Mutations in a minibinder against a HigA family antidote protein

The target is a bacterial addiction module antidote protein of the HigA family, the antitoxin of a toxin-antitoxin pair.

Target sequence: MRTRSSSVTTTESGVRRMSIPNTLPIERPPIHPGEILREDFLPDYGLTATALAEAVGVSRQSINELLRERRAVSPEMALRLGKVFGMSAEFWLNLQRSVDLWVAARGLERELAGIRPVEVA

Its binding site spans helices and neighbouring loops, and faces a minibinder of 64 residues.

Starting binder sequence: MSDEEALQVFKKMIREVYKELGPPSDVQVYRAFQKNADKYGFTNEMYHPFRDALKIVKEEVANQ

This is the structural model for those sequences.
Amino acid sequence: MRTRSSSVTTTESGVRRMSIPNTLPIERPPIHPGEILREDFLPDYGLTATALAEAVGVSRQSINELLRERRAVSPEMALRLGKVFGMSAEFWLNLQRSVDLWVAARGLERELAGIRPVEVA
Amino acid sequence: MSDEEALQVFKKMIREVYKELGPPSDVQVYRAFQKNADKYGFTNEMYHPFRDALKIVKEEVANQ
Repeated sequence: MRTRSSSVTTTESGVRRMSIPNTLPIERPPIHPGEILREDFLPDYGLTATALAEAVGVSRQSINELLRERRAVSPEMALRLGKVFGMSAEFWLNLQRSVDLWVAARGLERELAGIRPVEVA
Repeated sequence: MSDEEALQVFKKMIREVYKELGPPSDVQVYRAFQKNADKYGFTNEMYHPFRDALKIVKEEVANQ
């Protein structure tokens, strides 16, 4: 029953999803540092996972897990990546911190709801 | 700030980086963004509109 009153489906075609207003708030999950590496940094240099592992000085498996977003960036890894790409270690750690907090908050939602701030006299 | 406001701010910033450095690598643009992120306290969520803006500016330059 596509006969909806014409306000939505009559935006000129049955595939006009892109004409839906984008003014509504959009919640996007935090970006994993592995996504930045995989999508933005490696192509910039034409680096393979193997070449990155050699440059950083870690196993290929560690790099593959990071690129698959299955491994966190540790402080050690952040320092190594910072040297390789000329970025601060904090760049990598700040990305990872947001992911860690987001995951933890979702897993602790019920428990956190019961915690109250300590009051100050 | 909204995603749309952030997009416009980042497009302006990235265009200025392109003028200053000539067409830079993406990593060079990320370095410039990181300096501003630390200074202004940008959150991880702002990387979304930043990456969108970078794509747009790269396309603009490629079409010149």

The target's site includes hydrophobic I31, I36, F41, M87, F91 and L95, acidic E35, E39, D40 and D44, and basic R28 and R97. The binder meets it with helices 2 and 3 and nearby loops. All the structures and binding effects that follow come from computation, and none has been measured.

1. Does D38->Q, in binder helix 2, leave affinity intact? Yes, predicted affinity is about the same. Neither aspartate nor glutamine makes a lasting contact with the target, which probably explains why removing the charge matters little. The starting binder remains the best design so far.

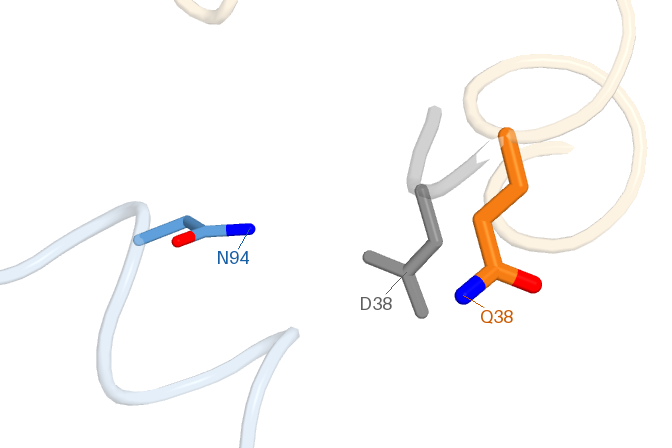
D38->Q near target N94, with the old side chain gray, the new one orange and the target blue. Throughout, dashed lines are the polar contacts of just the one model drawn; a bond that most other predictions lack is treated as absent in the text.

2. Is the Q34->D mutant better, worse or tied? Better, by prediction. In helix 2, glutamine rests against target M87 and F91 and hydrogen-bonds to S88. Aspartate keeps all this and adds a hydrogen bond to the S88 backbone, although binder R51 stops packing against target E35. A short carboxylate seems well suited to this target loop. D34 is carried forward.

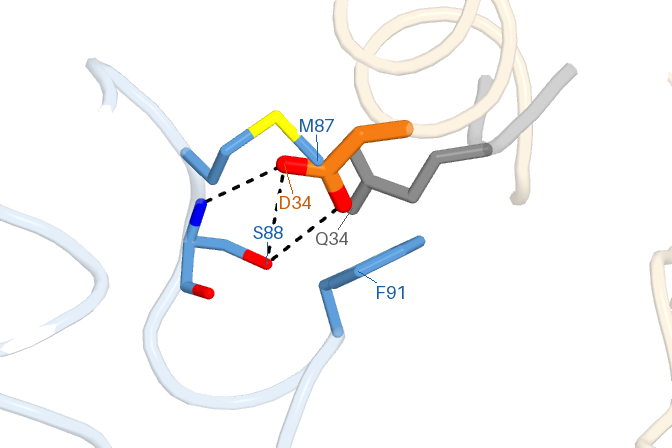
Q34->D with target M87, S88 and F91.

3. Does D52->E, in helix 3, affect how the binder binds? It seems to: predicted binding weakens. Aspartate forms a salt bridge with target R28, whereas the longer glutamate finds no steady partner, and binder D3 pairs with R28 instead. Keeping a charge does not guarantee keeping its contact, though the lost bridge may not be the whole explanation.

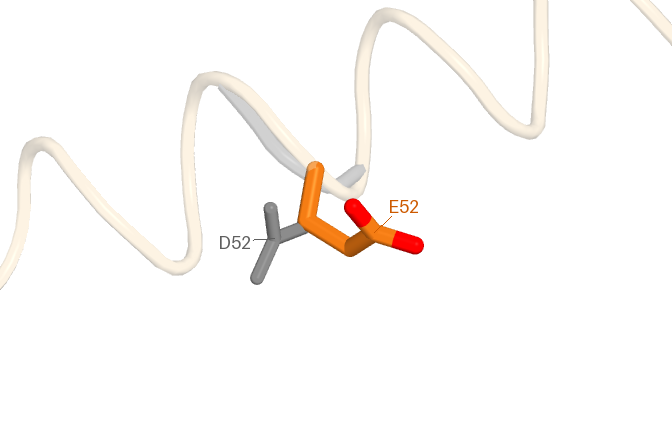
D52->E, with the old binder overlaid on the new pose.

4. Does affinity survive H48->Y, also in helix 3? No, computed affinity drops. Like histidine, tyrosine lies against target R28 and I31 and hydrogen-bonds to the P29 backbone, so its own contacts do not explain the result. Nearby, binder D3 replaces D52 as the salt-bridge partner of target R28. The binder keeps H48.

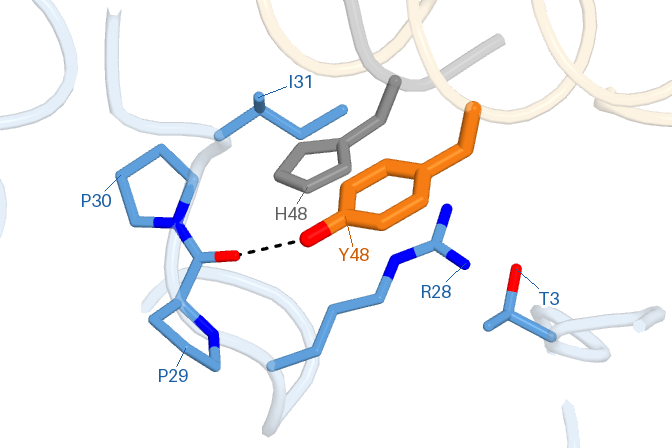
H48->Y with target R28, P29, P30 and I31.

5. How does R31->F, in helix 2, rank: better, worse or level? Worse, in the model. Arginine hydrogen-bonds to target Y45 and the F85 backbone while touching M87. Phenylalanine retains only the M87 contact. Its ring has no hydrogen-bond donor, and hydrophobic bulk apparently does not make up the difference.

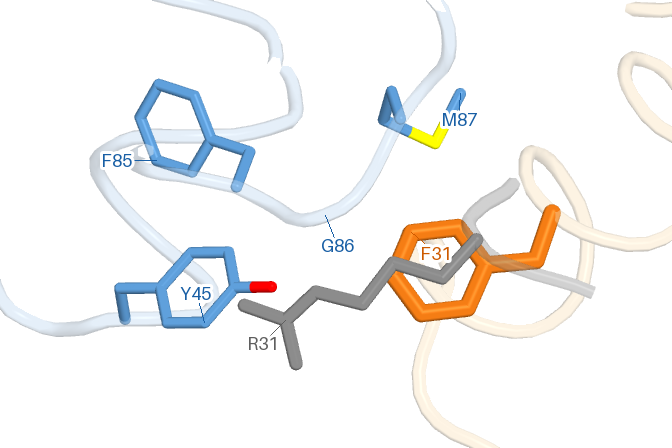
R31->F with target Y45, F85, G86 and M87.

6. Does Y30->L, in helix 2, make a difference to binding? It appears to: predicted binding weakens greatly. Tyrosine nestles among target I36, D40, F41, M87 and F91 and hydrogen-bonds to D40, but leucine reaches only F41 and F91. The pose shifts, and although binder N44 gains contacts, binder Y47 leaves target F91 and L95. This suggests that Y30 positions the wider interface.

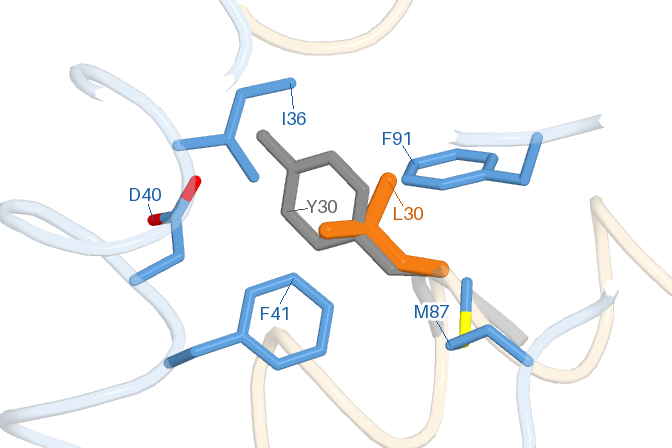
Y30->L with target I36, D40, F41, M87 and F91, the old binder overlaid on the new pose.

7. Is affinity preserved after R51->M, in helix 3? No, it is predicted to fall. Arginine lies along target I31 and I36 and forms salt bridges with E35 and D40. Methionine keeps only I31, and the backbone hydrogen bonds from binder D26 and V27 to target D44 also go. New packing elsewhere seems a poor substitute for a positive charge facing this acidic helix.

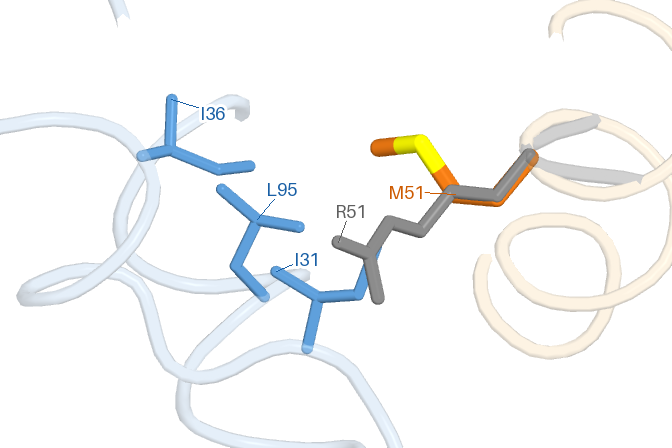
R51->M with target I31, I36 and L95, the old binder overlaid on the new pose.

8. Would you call the R31->T mutant better, worse or a tie? The prediction is worse. Threonine only grazes target G86 and M87, and arginine's hydrogen bonds to target Y45 and F85 disappear. Threonine can donate a hydrogen bond, but it is probably too short to reach these partners.

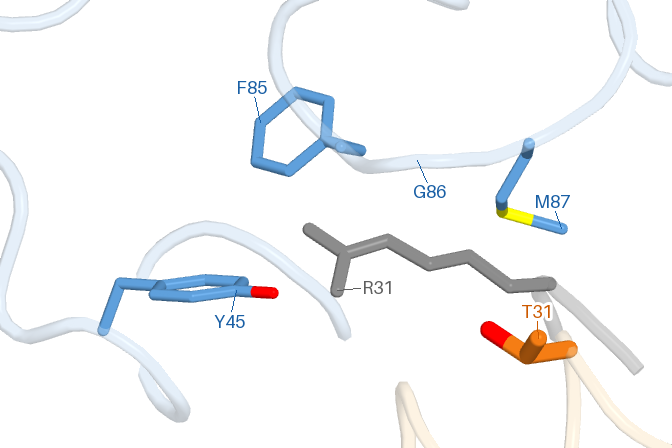
R31->T with target Y45, F85, G86 and M87.

9. Does Y30->H alter binding? It seems so: modelled binding weakens. Histidine preserves the hydrogen bond to target D40 and the packing against D40 and F41, but gives up I36, M87 and F91, while binder Y47 picks up I36. Taken with the leucine mutant, this suggests that the position needs both tyrosine's large ring and its polar tip.

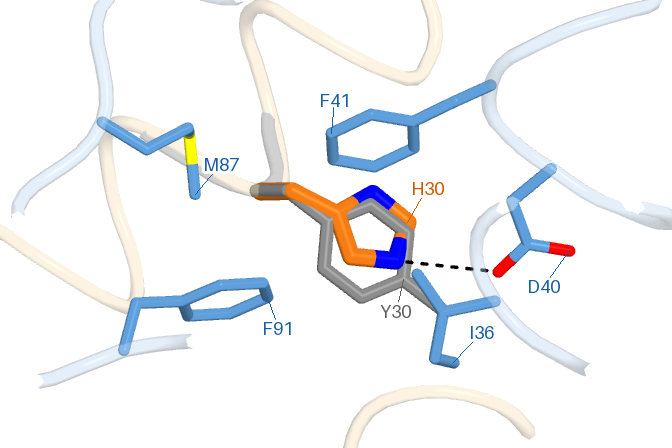
Y30->H with target I36, D40, F41, M87 and F91, the old binder overlaid on the new pose.

10. Does Y47->M, in helix 3, leave affinity unchanged? No, predicted affinity actually increases. Tyrosine contacts target F91 and L95, and methionine holds both while also reaching I31. Binder F33 now meets target F91, though binder N44 loses its packing against target S98. A flexible, nonpolar chain may fit this hydrophobic patch better than a rigid ring. M47 joins D34 in the best design so far.

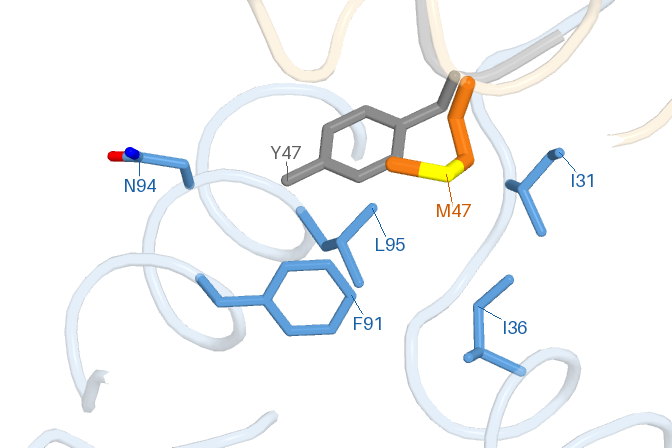
Y47->M with target I31, I36, F91, N94 and L95.

11. Does M47->N come out ahead, behind or even? Far behind, by prediction. Asparagine touches target P30 and hydrogen-bonds to the I31 backbone, but abandons methionine's packing against I31, F91 and L95. Binder M46 takes up target F91 and L95, while binder Y30 and N44 lose contacts. A small polar amide is probably poor cover for this greasy surface, and M47 stays.

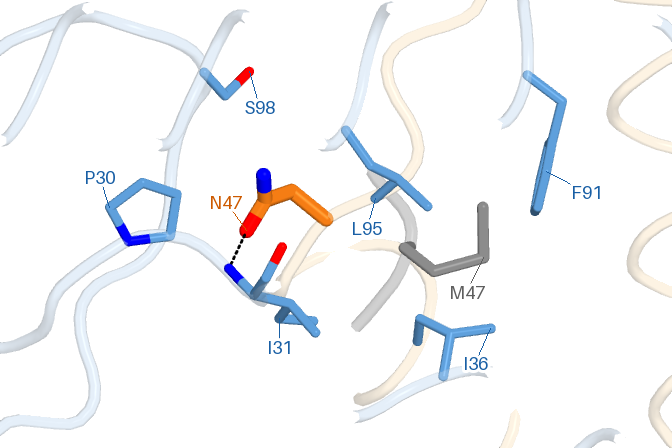
M47->N with target P30, I31, F91 and L95.

12. Does D26->I, in helix 2, affect binding? It doesn't appear to, as predicted binding is about the same. Isoleucine removes a negative charge close to target D40 and D44, while keeping the packing and backbone hydrogen bond to D44. Relieving repulsion sounds helpful, but the useful contact here may be the backbone's, which either residue supplies. D26 stays.

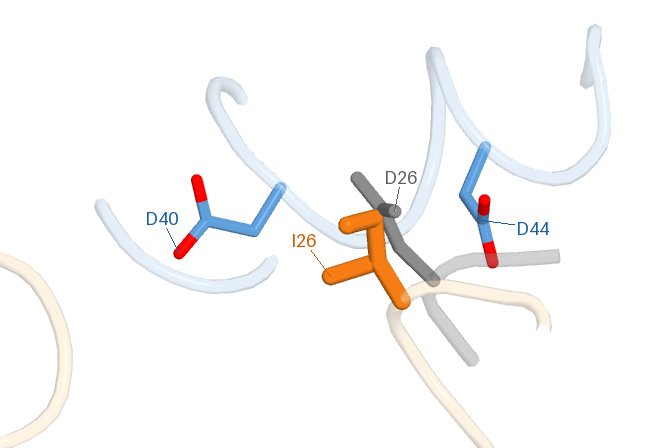
D26->I with target D40 and D44.

13. With M47 now in the binder, does H48->Y leave affinity intact? Yes, this time computed affinity holds. Tyrosine again reproduces histidine's contacts with target R28, P29 and I31. Binder D3 again pairs with target R28, but now D52 keeps its bridge too. That may contribute to the different outcome, although contacts also change at binder F42 and N44. The mutation is not kept.

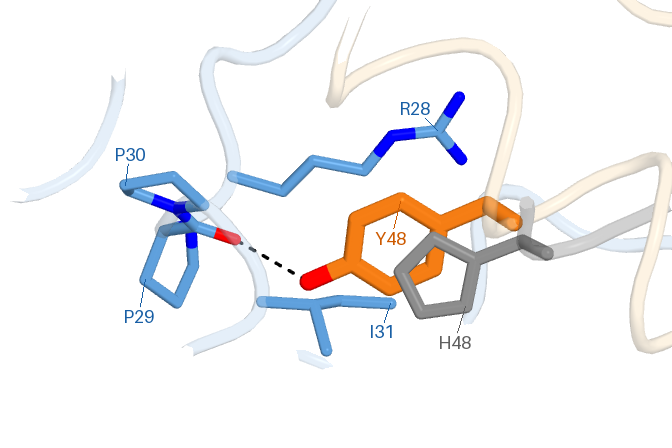
H48->Y with target R28, P29, P30 and I31.

14. Is R31->E a gain, a loss or a tie? A predicted loss. Glutamate merely brushes target G86 and M87, and its carboxylate cannot donate the hydrogen bond that arginine gives to the target's F85 backbone. Aromatic, small polar and acidic replacements all lose that bond and the one to target Y45, which points to a need for a long donor.

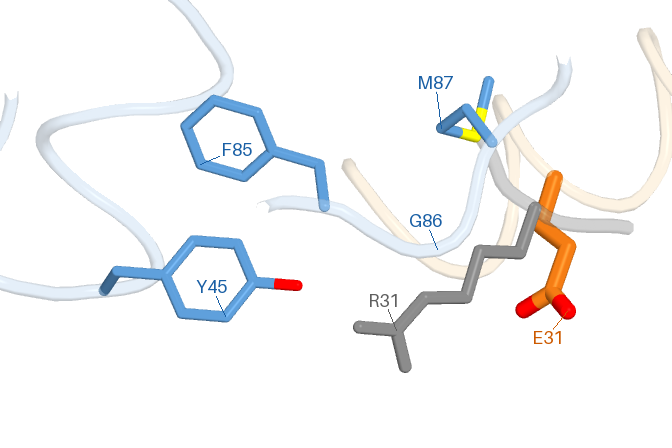
R31->E with target Y45, F85, G86 and M87.

15. Does H48->Q change how well the binder binds? Apparently not: modelled binding is much the same. Glutamine still touches target I31, but loses histidine's packing against R28 and its hydrogen bond to P29. Either these are dispensable, or new contacts compensate, such as binder D3 with target R28 and binder N44 with target L95 and S98. H48 stays.

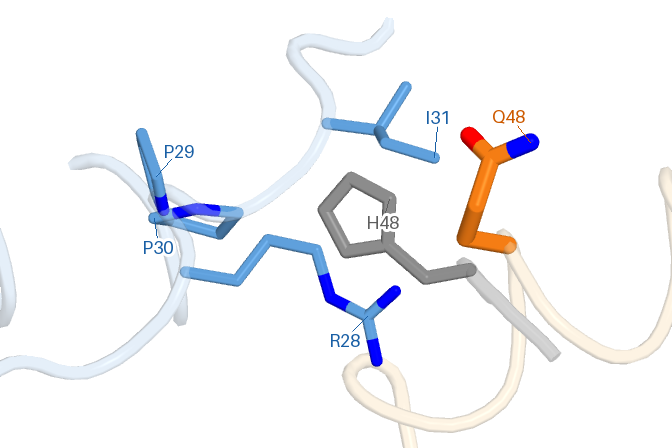
H48->Q with target R28, P29, P30 and I31.

16. Does affinity hold after D52->I? Yes, predicted affinity is intact. Isoleucine makes no lasting target contact, and the salt bridge to target R28 passes to binder D3, while binder M47 gains target I36. The same handover accompanies a worse result with glutamate, before M47 is present, so the bridge alone cannot explain both outcomes. D52 is retained.

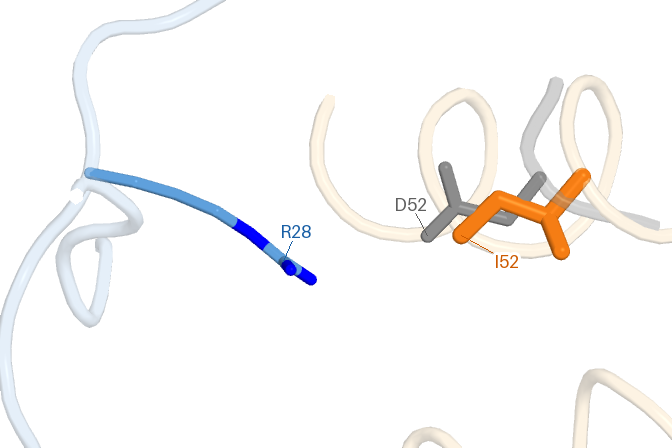
D52->I with target R28.

17. Is the N44->A mutant, in the loop before helix 3, better, worse or tied? Better, the prediction says. Alanine sits against target N94 and L95 just as asparagine does. The difference lies next door, where binder E45 gains a salt bridge with target R97 and a hydrogen bond to S98. The smaller residue may let the loop settle more favorably. A44 is carried forward.

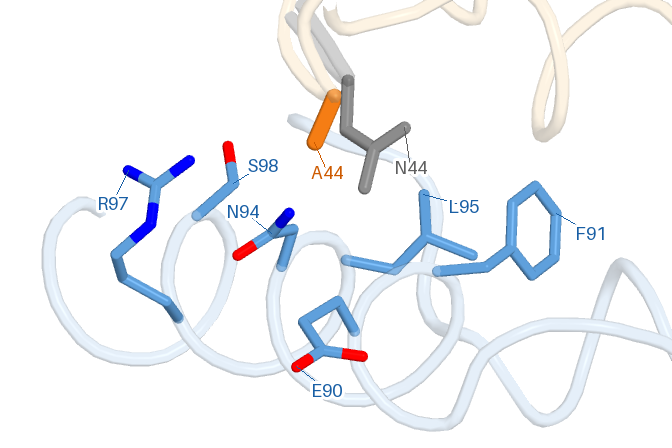
N44->A with target N94, L95, R97 and S98.

18. Does S25->H, in the loop before helix 2, influence binding? It doesn't seem to: computed binding stays level. Serine scarcely reaches target D44, whereas histidine rests against it and hydrogen-bonds to its side chain and backbone. Meanwhile, target I36 trades binder R51 for M47. The added bonds bring no clear benefit, for reasons the contacts do not reveal, and S25 stays.

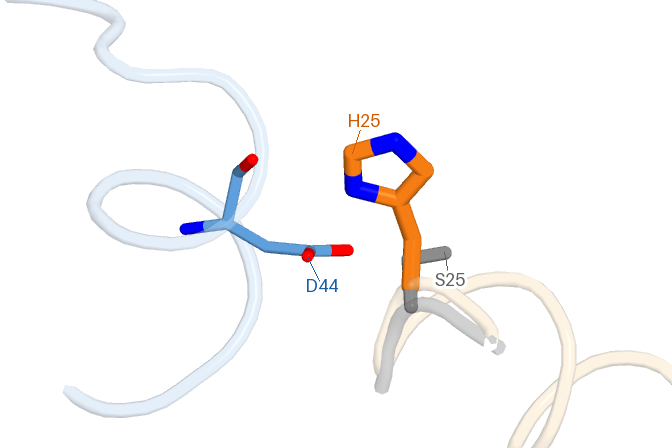
S25->H with target D44.

The best design overall carries Q34->D, Y47->M and N44->A. It is predicted to bind far better than the start, and its interface is modelled with confidence.

Final binder sequence: MSDEEALQVFKKMIREVYKELGPPSDVQVYRAFDKNADKYGFTAEMMHPFRDALKIVKEEVANQ

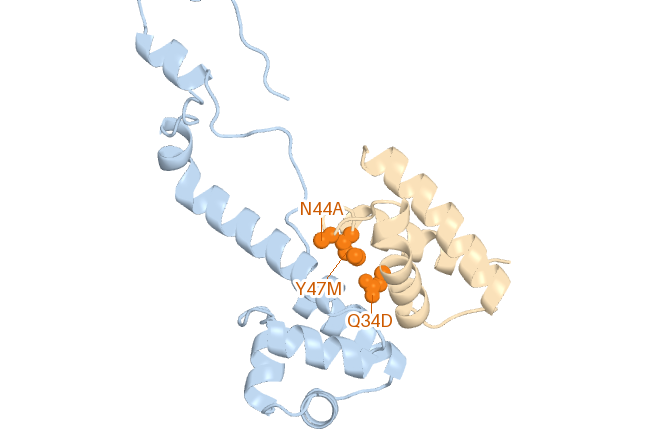
The final complex, with the target pale blue, the binder pale orange and the side chains that differ from the start as orange spheres.

What, then, does this target want from a binder? In helix 2, the predictions favor tyrosine at 30, whose ring covers target I36, F41, M87 and F91 while its hydroxyl bonds to D40. They favor arginine at 31, long enough to reach target Y45 and the F85 backbone, and aspartate at 34, which engages both the side chain and backbone of target S88.

Further along the binder, they favor alanine at 44, with neighbouring E45 meeting target R97 and S98. Position 47 does best with flexible, hydrophobic methionine against target I31, F91 and L95, and position 51 with positively charged arginine facing target E35, E39 and D40. Binder positions 25, 26 and 38 tolerate the replacements tried, while tolerance at 48 and 52 varies with the replacement or the surrounding design.

The changes to avoid, by these predictions, are above all leucine at binder position 30 and a small polar residue such as asparagine at 47. A smaller ring at 30, the loss of the long donor at 31 and the loss of the positive charge at 51 are also expected to weaken binding.